Engineer: What is the starting design, and how does it sit on its target?

The target is an Sm domain-containing protein: MGMEMSEEEKSASKPTSPQFIPKFKGKKVVIRLISGGQPVIGTIESFNPYEILLQTAKGQLLVFKHAIATMEVSDEPRGYKPGT

The starting binder is a nanobody: ELQLVESGGGLVQAGGSLTVSCAASGFTLSSYATGWSRQAPGKERELVAAINSRGYTYYADTVKGRFTISRDNAKNTLYLQMNSLKPEDTAMYYCAANRDGAISTSKNPNQYWGQGTQVTVSG

Predicted complex (target, then binder):
């Protein structure tokens, strides 16, 4: 037995996929790259430690996280009127 | 003059192996995010594998454990080693390099594409 606590915590006897639903999968995002240019708009297909895979209107886009300046997740309305 | 030239495609039997190569000229490949996409007839282009300037890799779920992306900086060349090939892997394989730390399956002004190399897997 290697790391006993880790194995038990991960349900070492799980023969099937984990039941964790990724928090970010399916969320719409707006990403601005460090290199600049137009923002990237897409839906998160996977959110990994070093990269994010998006579905965009034009196809797949893989973004490595070190290239991201800002990321906005579309859980909140971005439509805004001053004085309302 | 920035160019990407793929080679090494061909006909291979199911279960076989093949390596495709992508030679870069006019820029240093290791300073870019680079990767392989593929397109079968009648299908959209899909991202297969990528490697960034720091050596971090991405693989599509359909190829994990069978395909390996690597880069030879001295030869300025990107490789895709494909093992345990299936008829479903039959496609035109395209190399791409992107200045922005991203790789897209679509046209992008900061992304260079090769002309592709055909891989055909017969069952």
């Amino acid at each position: 037995m290697g790391m006993e606590m880790s194995e038990e915590e991960k349900s070492a006897s799980k023969p099937t996929s984990p039941q964790f639903i990724p928090k970010f999968k399916g969320k719409k995002v707006v990403i601005r790259l460090i290199s600049g240019g137009q923002p990237v708009i897409g839906t998160i297909e996977s959110f990994n430690p070093y990269e994010i895979l998006l579905q965009t209107a034009k196809g797949q886009l893989l973004v490595f996280k070190h290239a991201i300046a800002t990321m906005e997740v579309s859980d909140e309305p971005r439509g805004y009127k001053p004085g309302t | 003059e920035l160019q990407l030239v793929e080679s090494g495609g061909g006909l291979v039997q199911a279960g076989g192996s093949l390596t495709v190569s992508c030679a870069a000229s006019g820029f240093t490949l290791s300073s870019y995010a680079t990767g392989w996409s593929r397109q079968a007839p009648g299908k959209e282009r899909e991202l297969v594998a990528a490697i960034n300037s720091r050596g971090y890799t991405y693989y599509a779920d359909t190829v994990k454990g069978r395909f390996t992306i690597s880069r030879d900086n001295a030869k300025n060349t990107l490789y895709l080693q494909m093992n345990s090939l299936k008829p479903e892997d039959t496609a035109m394989y395209y190399c791409a390099a992107n200045r922005d730390g991203a790789i897209s399956t679509s046209k992008n002004p900061n992304q260079y594409w090769g002309q592709g190399t055909q891989v055909t897997v017969s069952g």

Analyst: The structures and binding effects here are all computed, not measured. Numbering is sequential along each chain, with no antibody scheme.

The binder's CDR3 runs along a target strand, where G101, I103 and T105 form backbone hydrogen bonds with target F64, L62 and Q60, respectively. Binder A33, A50, N52 and Y56 gather around target F64, while binder Y58 lies against target E51 and L62. Framework residue L47 also meets target Q60 and L62.

Engineer: What does the first step do, with N52S in CDR2 and K107S in CDR3?

Analyst: The pair is predicted to boost binding and becomes the parent, the design that further mutations build on. The shorter S52 still touches target F64 and adds a hydrogen bond to target H66. Position 107 has no lasting target contact as lysine or serine. That points toward S52, though neither mutation is tested alone.

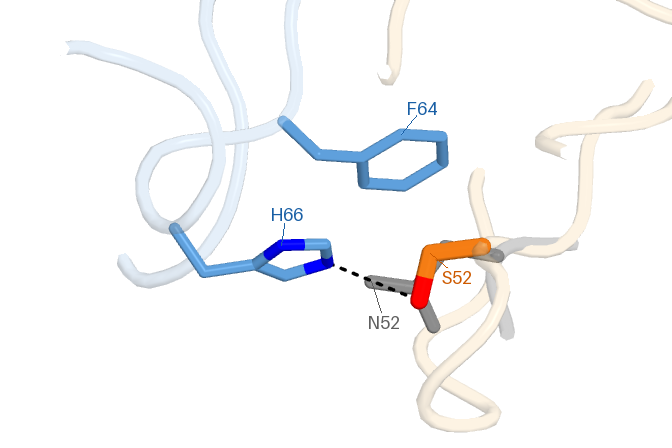
N52S beside target F64 and H66, with the old side chain gray, the new one orange and target residues blue. Only one of the repeated predictions is pictured each time, with dashes for its possible hydrogen bonds; some don't hold up in repeat predictions, and the text doesn't count them.

Engineer: How does A102V in CDR3 fare?

Analyst: Predicted affinity rises, and V102 joins the parent. Alanine touches target V63, whereas valine also reaches target L33 and L61, although binder D100 gives up its contact with L33. The two extra methyl groups probably fill this hydrophobic patch more completely.

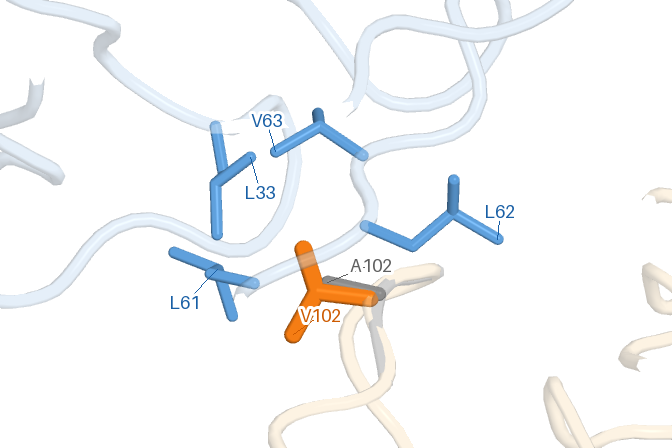
A102V among target L33, L61, L62 and V63.

Engineer: And I103T, next door?

Analyst: It brings a large predicted loss, so I103 stays. Threonine preserves the backbone hydrogen bond to target L62 and even adds packing there, so the contacts don't explain the result. Perhaps the larger, nonpolar isoleucine supports the shape of CDR3.

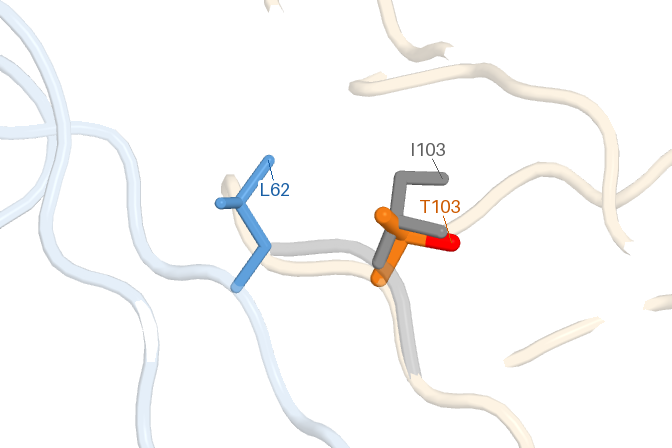
I103T beside target L62.

Engineer: What happens with Y58D in CDR2?

Analyst: Predicted affinity falls sharply, and the parent stands. Tyrosine rests against target E51 and L62. Aspartate loses the leucine contact and puts a negative charge near E51, which probably repels it. Binder A50 also parts from target F64, and binder S52 from target H66.

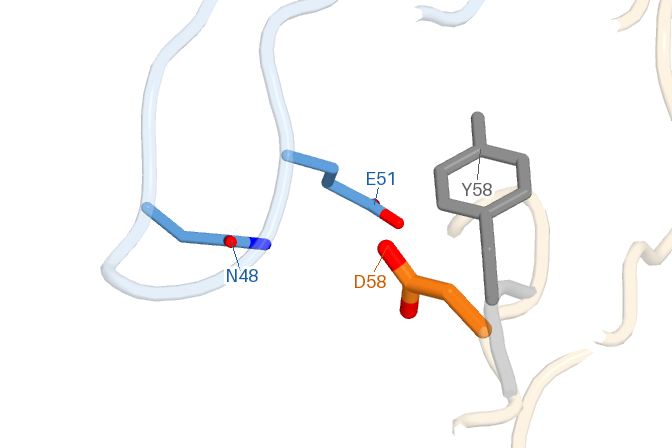
Y58D near target N48 and E51, with the old binder laid onto the new pose.

Engineer: What about R54D in the same loop?

Analyst: Predicted binding is about the same, so R54 is retained. Arginine lies against target H66, while aspartate only grazes it. Binder S52 loses its hydrogen bond to H66, and binder Y56 its contact with target F64. Apparently these contacts can be spared or offset here.

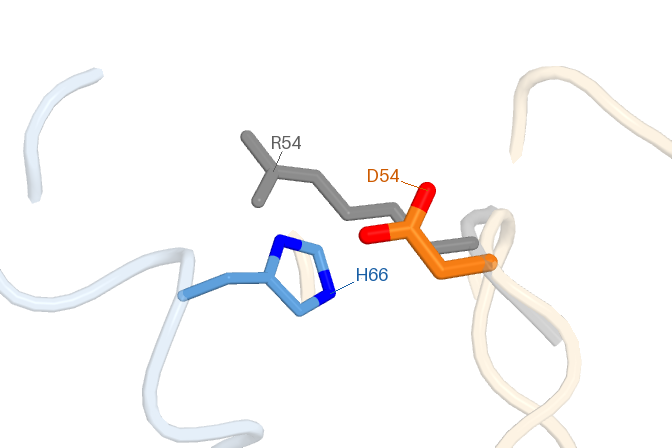
R54D beside target H66.

Engineer: How does S53D compare with the parent?

Analyst: The calculation has no real preference, and S53 stays. Either residue at this CDR2 position only brushes target H66, though binder S52 loses some packing against that histidine. The position probably lies far enough toward the rim to tolerate a charge.

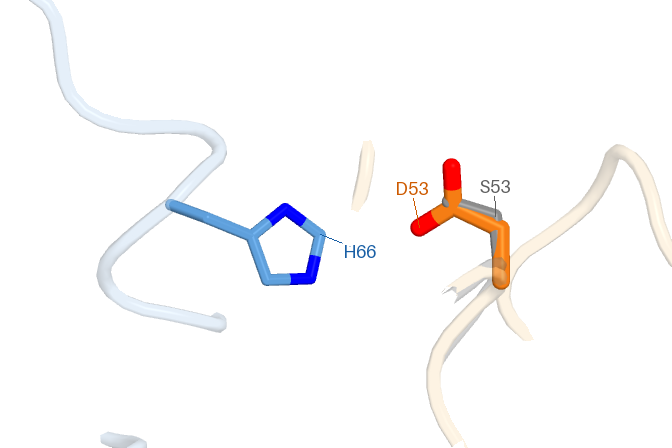
S53D near target H66.

Engineer: And T57D, also in CDR2?

Analyst: Predicted affinity holds level, and the mutation is not kept. Both threonine and aspartate make only glancing contact with target E51, so the added negative charge is presumably too distant for much repulsion.

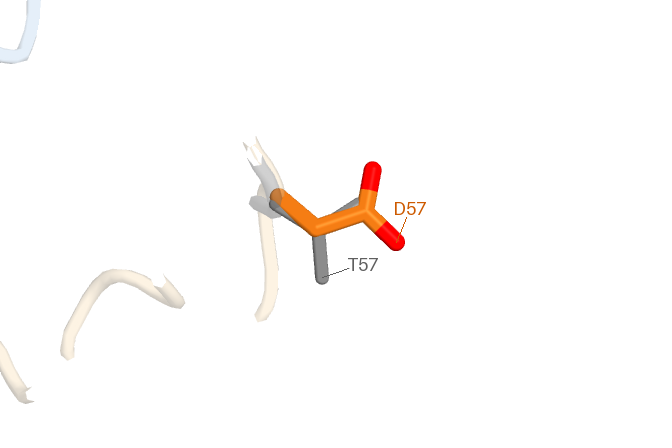
T57D, with no target residue close enough to be drawn.

Engineer: What does removing a hydroxyl with Y56F do?

Analyst: It leaves predicted binding essentially unchanged, and the parent keeps tyrosine. Both rings reach from CDR2 to target Y50, F64 and H66. This suggests that the ring does the packing against that aromatic cluster, with little help from the hydroxyl.

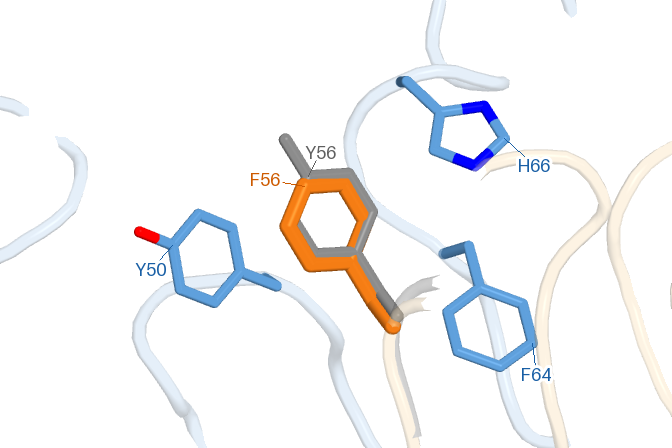
Y56F among target Y50, F64 and H66.

Engineer: How about G101W in CDR3?

Analyst: That is disfavored by the calculation, so glycine remains. The backbone hydrogen bond to target F64 survives, and tryptophan adds contacts with target H66 and A67 in a helix. However, binder S52 loses its hold on H66, and binder Y56 comes off F64. A side chain here may crowd the site or strain a backbone shape that suits glycine.

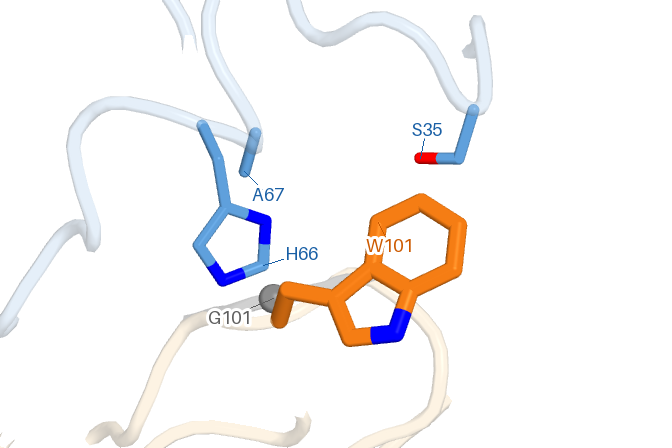
G101W near target S35, H66 and A67.

Engineer: This step pairs Y56H in CDR2 with T105V in CDR3. What is the result?

Analyst: There is no clear predicted change, and neither is carried forward. H56 touches target Y50 but not F64 or H66, and binder S52 also loses H66. V105 keeps the backbone pairing with target Q60, trading threonine's additional hydrogen bond for packing against target G59 and Q60. Binder S104 gains contact with target L61. The mutations could each be neutral, or they could cancel.

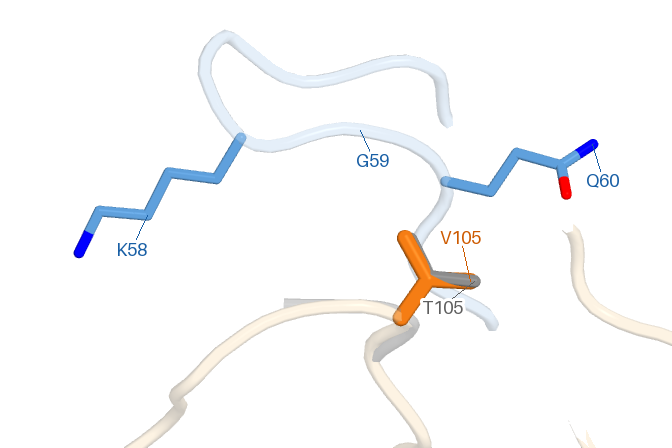
T105V beside target K58, G59 and Q60.

Engineer: What about A33W in CDR1 together with Y56I?

Analyst: Together they are predicted to diminish binding greatly, and both are dropped. W33 keeps alanine's contact with target F64 and extends to target H66. I56 retains only target Y50, and binder S52 is separated from H66. Tryptophan may crowd its neighbors, or isoleucine may be a poor substitute for a flat ring; this step cannot distinguish the two.

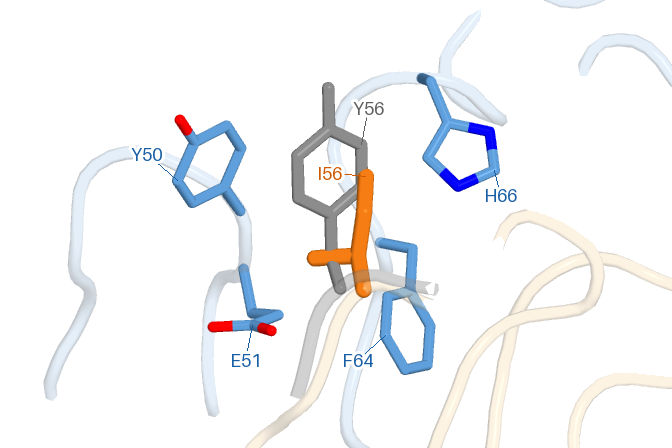
Y56I near target Y50, E51, F64 and H66.

Engineer: And A50L with R54Q, both in CDR2?

Analyst: The combination gives a predicted loss, leaving the parent as it is. Binder L50 touches target L62 as well as F64, while Q54 meets target H66 as arginine does. Binder L47 and S104 gain contacts too, so nothing obvious accounts for the loss. Since position 54 tolerates aspartate, bulk at 50 is the likelier cause, but that is an inference.

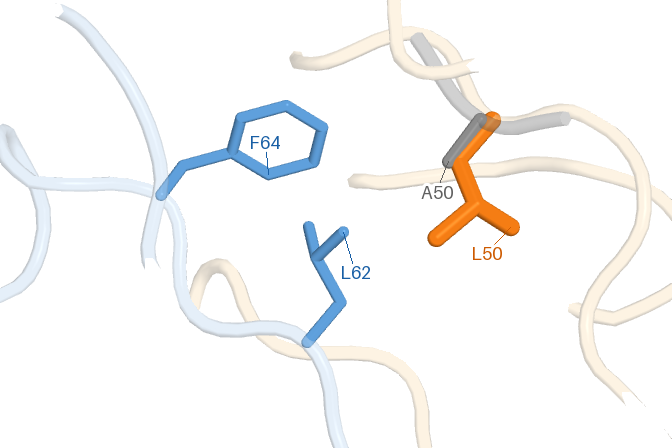
A50L beside target L62 and F64.

Engineer: How does Y58N do alongside S104G in CDR3?

Analyst: Predicted affinity falls, and neither mutation is adopted. N58 still touches target E51 and L62 and adds a hydrogen bond to E51. Position 104 only skims target Q60 and L61 either way. Elsewhere, binder L47 shifts its packing from target L62 to Q60, and binder Y56 leaves target F64, which may mean a looser fit.

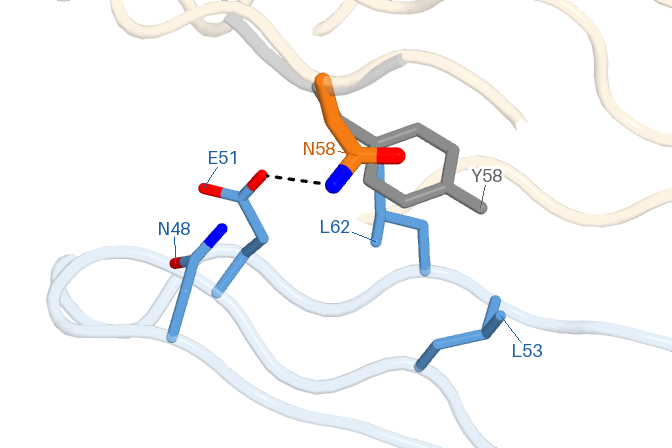
Y58N, in the double mutant, near target N48, E51, L53 and L62.

Engineer: What does Y58N do alone?

Analyst: It is strongly disfavored by the calculation, so Y58 stays. Asparagine again touches target L62 and hydrogen-bonds to target E51, while binder Y56 again loses target F64. Because asparagine is neutral, repulsion cannot explain both replacements at 58; losing the broad aromatic ring could. The comparison also suggests that S104G softens the loss in this background, though its contacts don't show how.

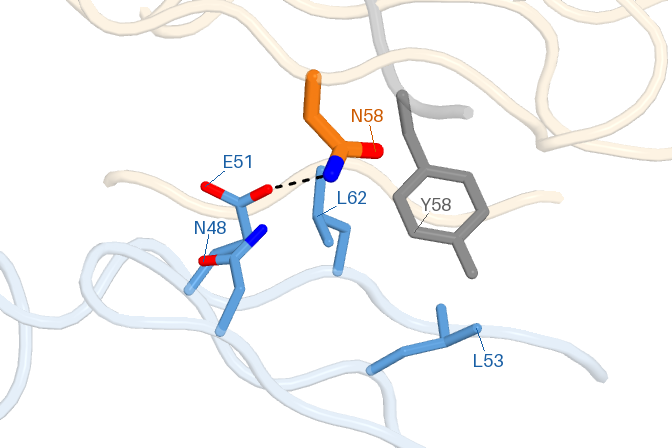
Y58N alone near target N48, E51, L53 and L62.

Engineer: What is the effect of A33M in CDR1?

Analyst: A large predicted loss results, and alanine is kept. Methionine reaches target L62 in addition to F64, but binder A50 loses F64 and binder S52 loses target H66. As may happen with tryptophan, a larger side chain seems to disturb the neighbors fitted around F64.

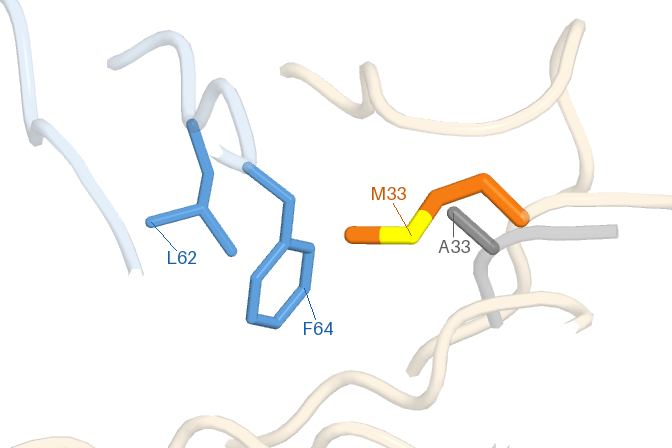
A33M beside target L62 and F64.

Engineer: And G101M in CDR3?

Analyst: It is predicted to diminish binding and is set aside. Like tryptophan, methionine preserves the backbone bond to target F64 and adds contacts with target H66 and A67. This time binder D100 loses packing against target S35. Two different side chains disrupt different neighbors, suggesting that glycine's small size or flexibility matters.

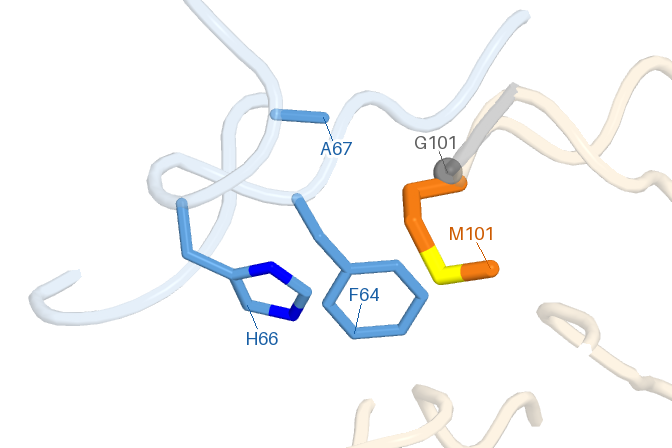
G101M near target F64, H66 and A67.

Engineer: Which design comes out best overall?

Analyst: The one carrying N52S, A102V and K107S, which is predicted to bind far better than the start.

Its sequence is: ELQLVESGGGLVQAGGSLTVSCAASGFTLSSYATGWSRQAPGKERELVAAISSRGYTYYADTVKGRFTISRDNAKNTLYLQMNSLKPEDTAMYYCAANRDGVISTSSNPNQYWGQGTQVTVSG

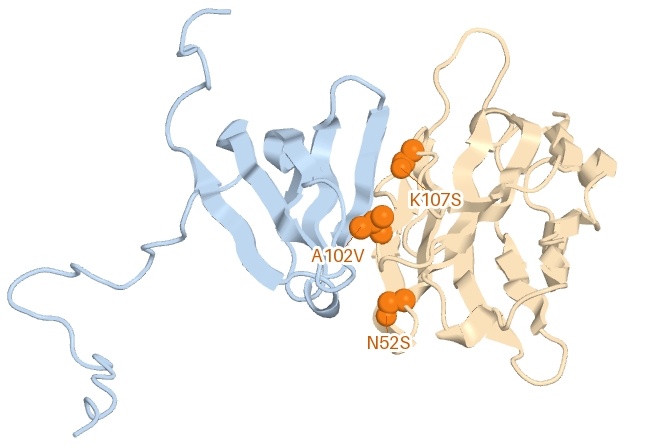
The whole final complex, with the target pale blue, the binder pale orange and side chains that differ from the start as orange spheres.

Engineer: What does this target want from a binder?

Analyst: The predictions favor a CDR3 whose backbone pairs with target Q60, L62 and F64. Within that loop, they prefer glycine at 101, valine at 102 against target L33, L61 and V63, and isoleucine over threonine at 103.

Around target F64, they favor small binder residues: alanine at 33, probably alanine at 50, and probably serine at 52, which can hydrogen-bond to target H66. Binder position 58 does best with tyrosine against target E51 and L62, while 56 accepts tyrosine or phenylalanine. Binder positions 53, 54 and 57 each tolerate aspartate without a predicted gain.

The calculations argue against bulk at binder 33 and 101 and against short polar residues at 58, even when those mutations add contacts or a hydrogen bond.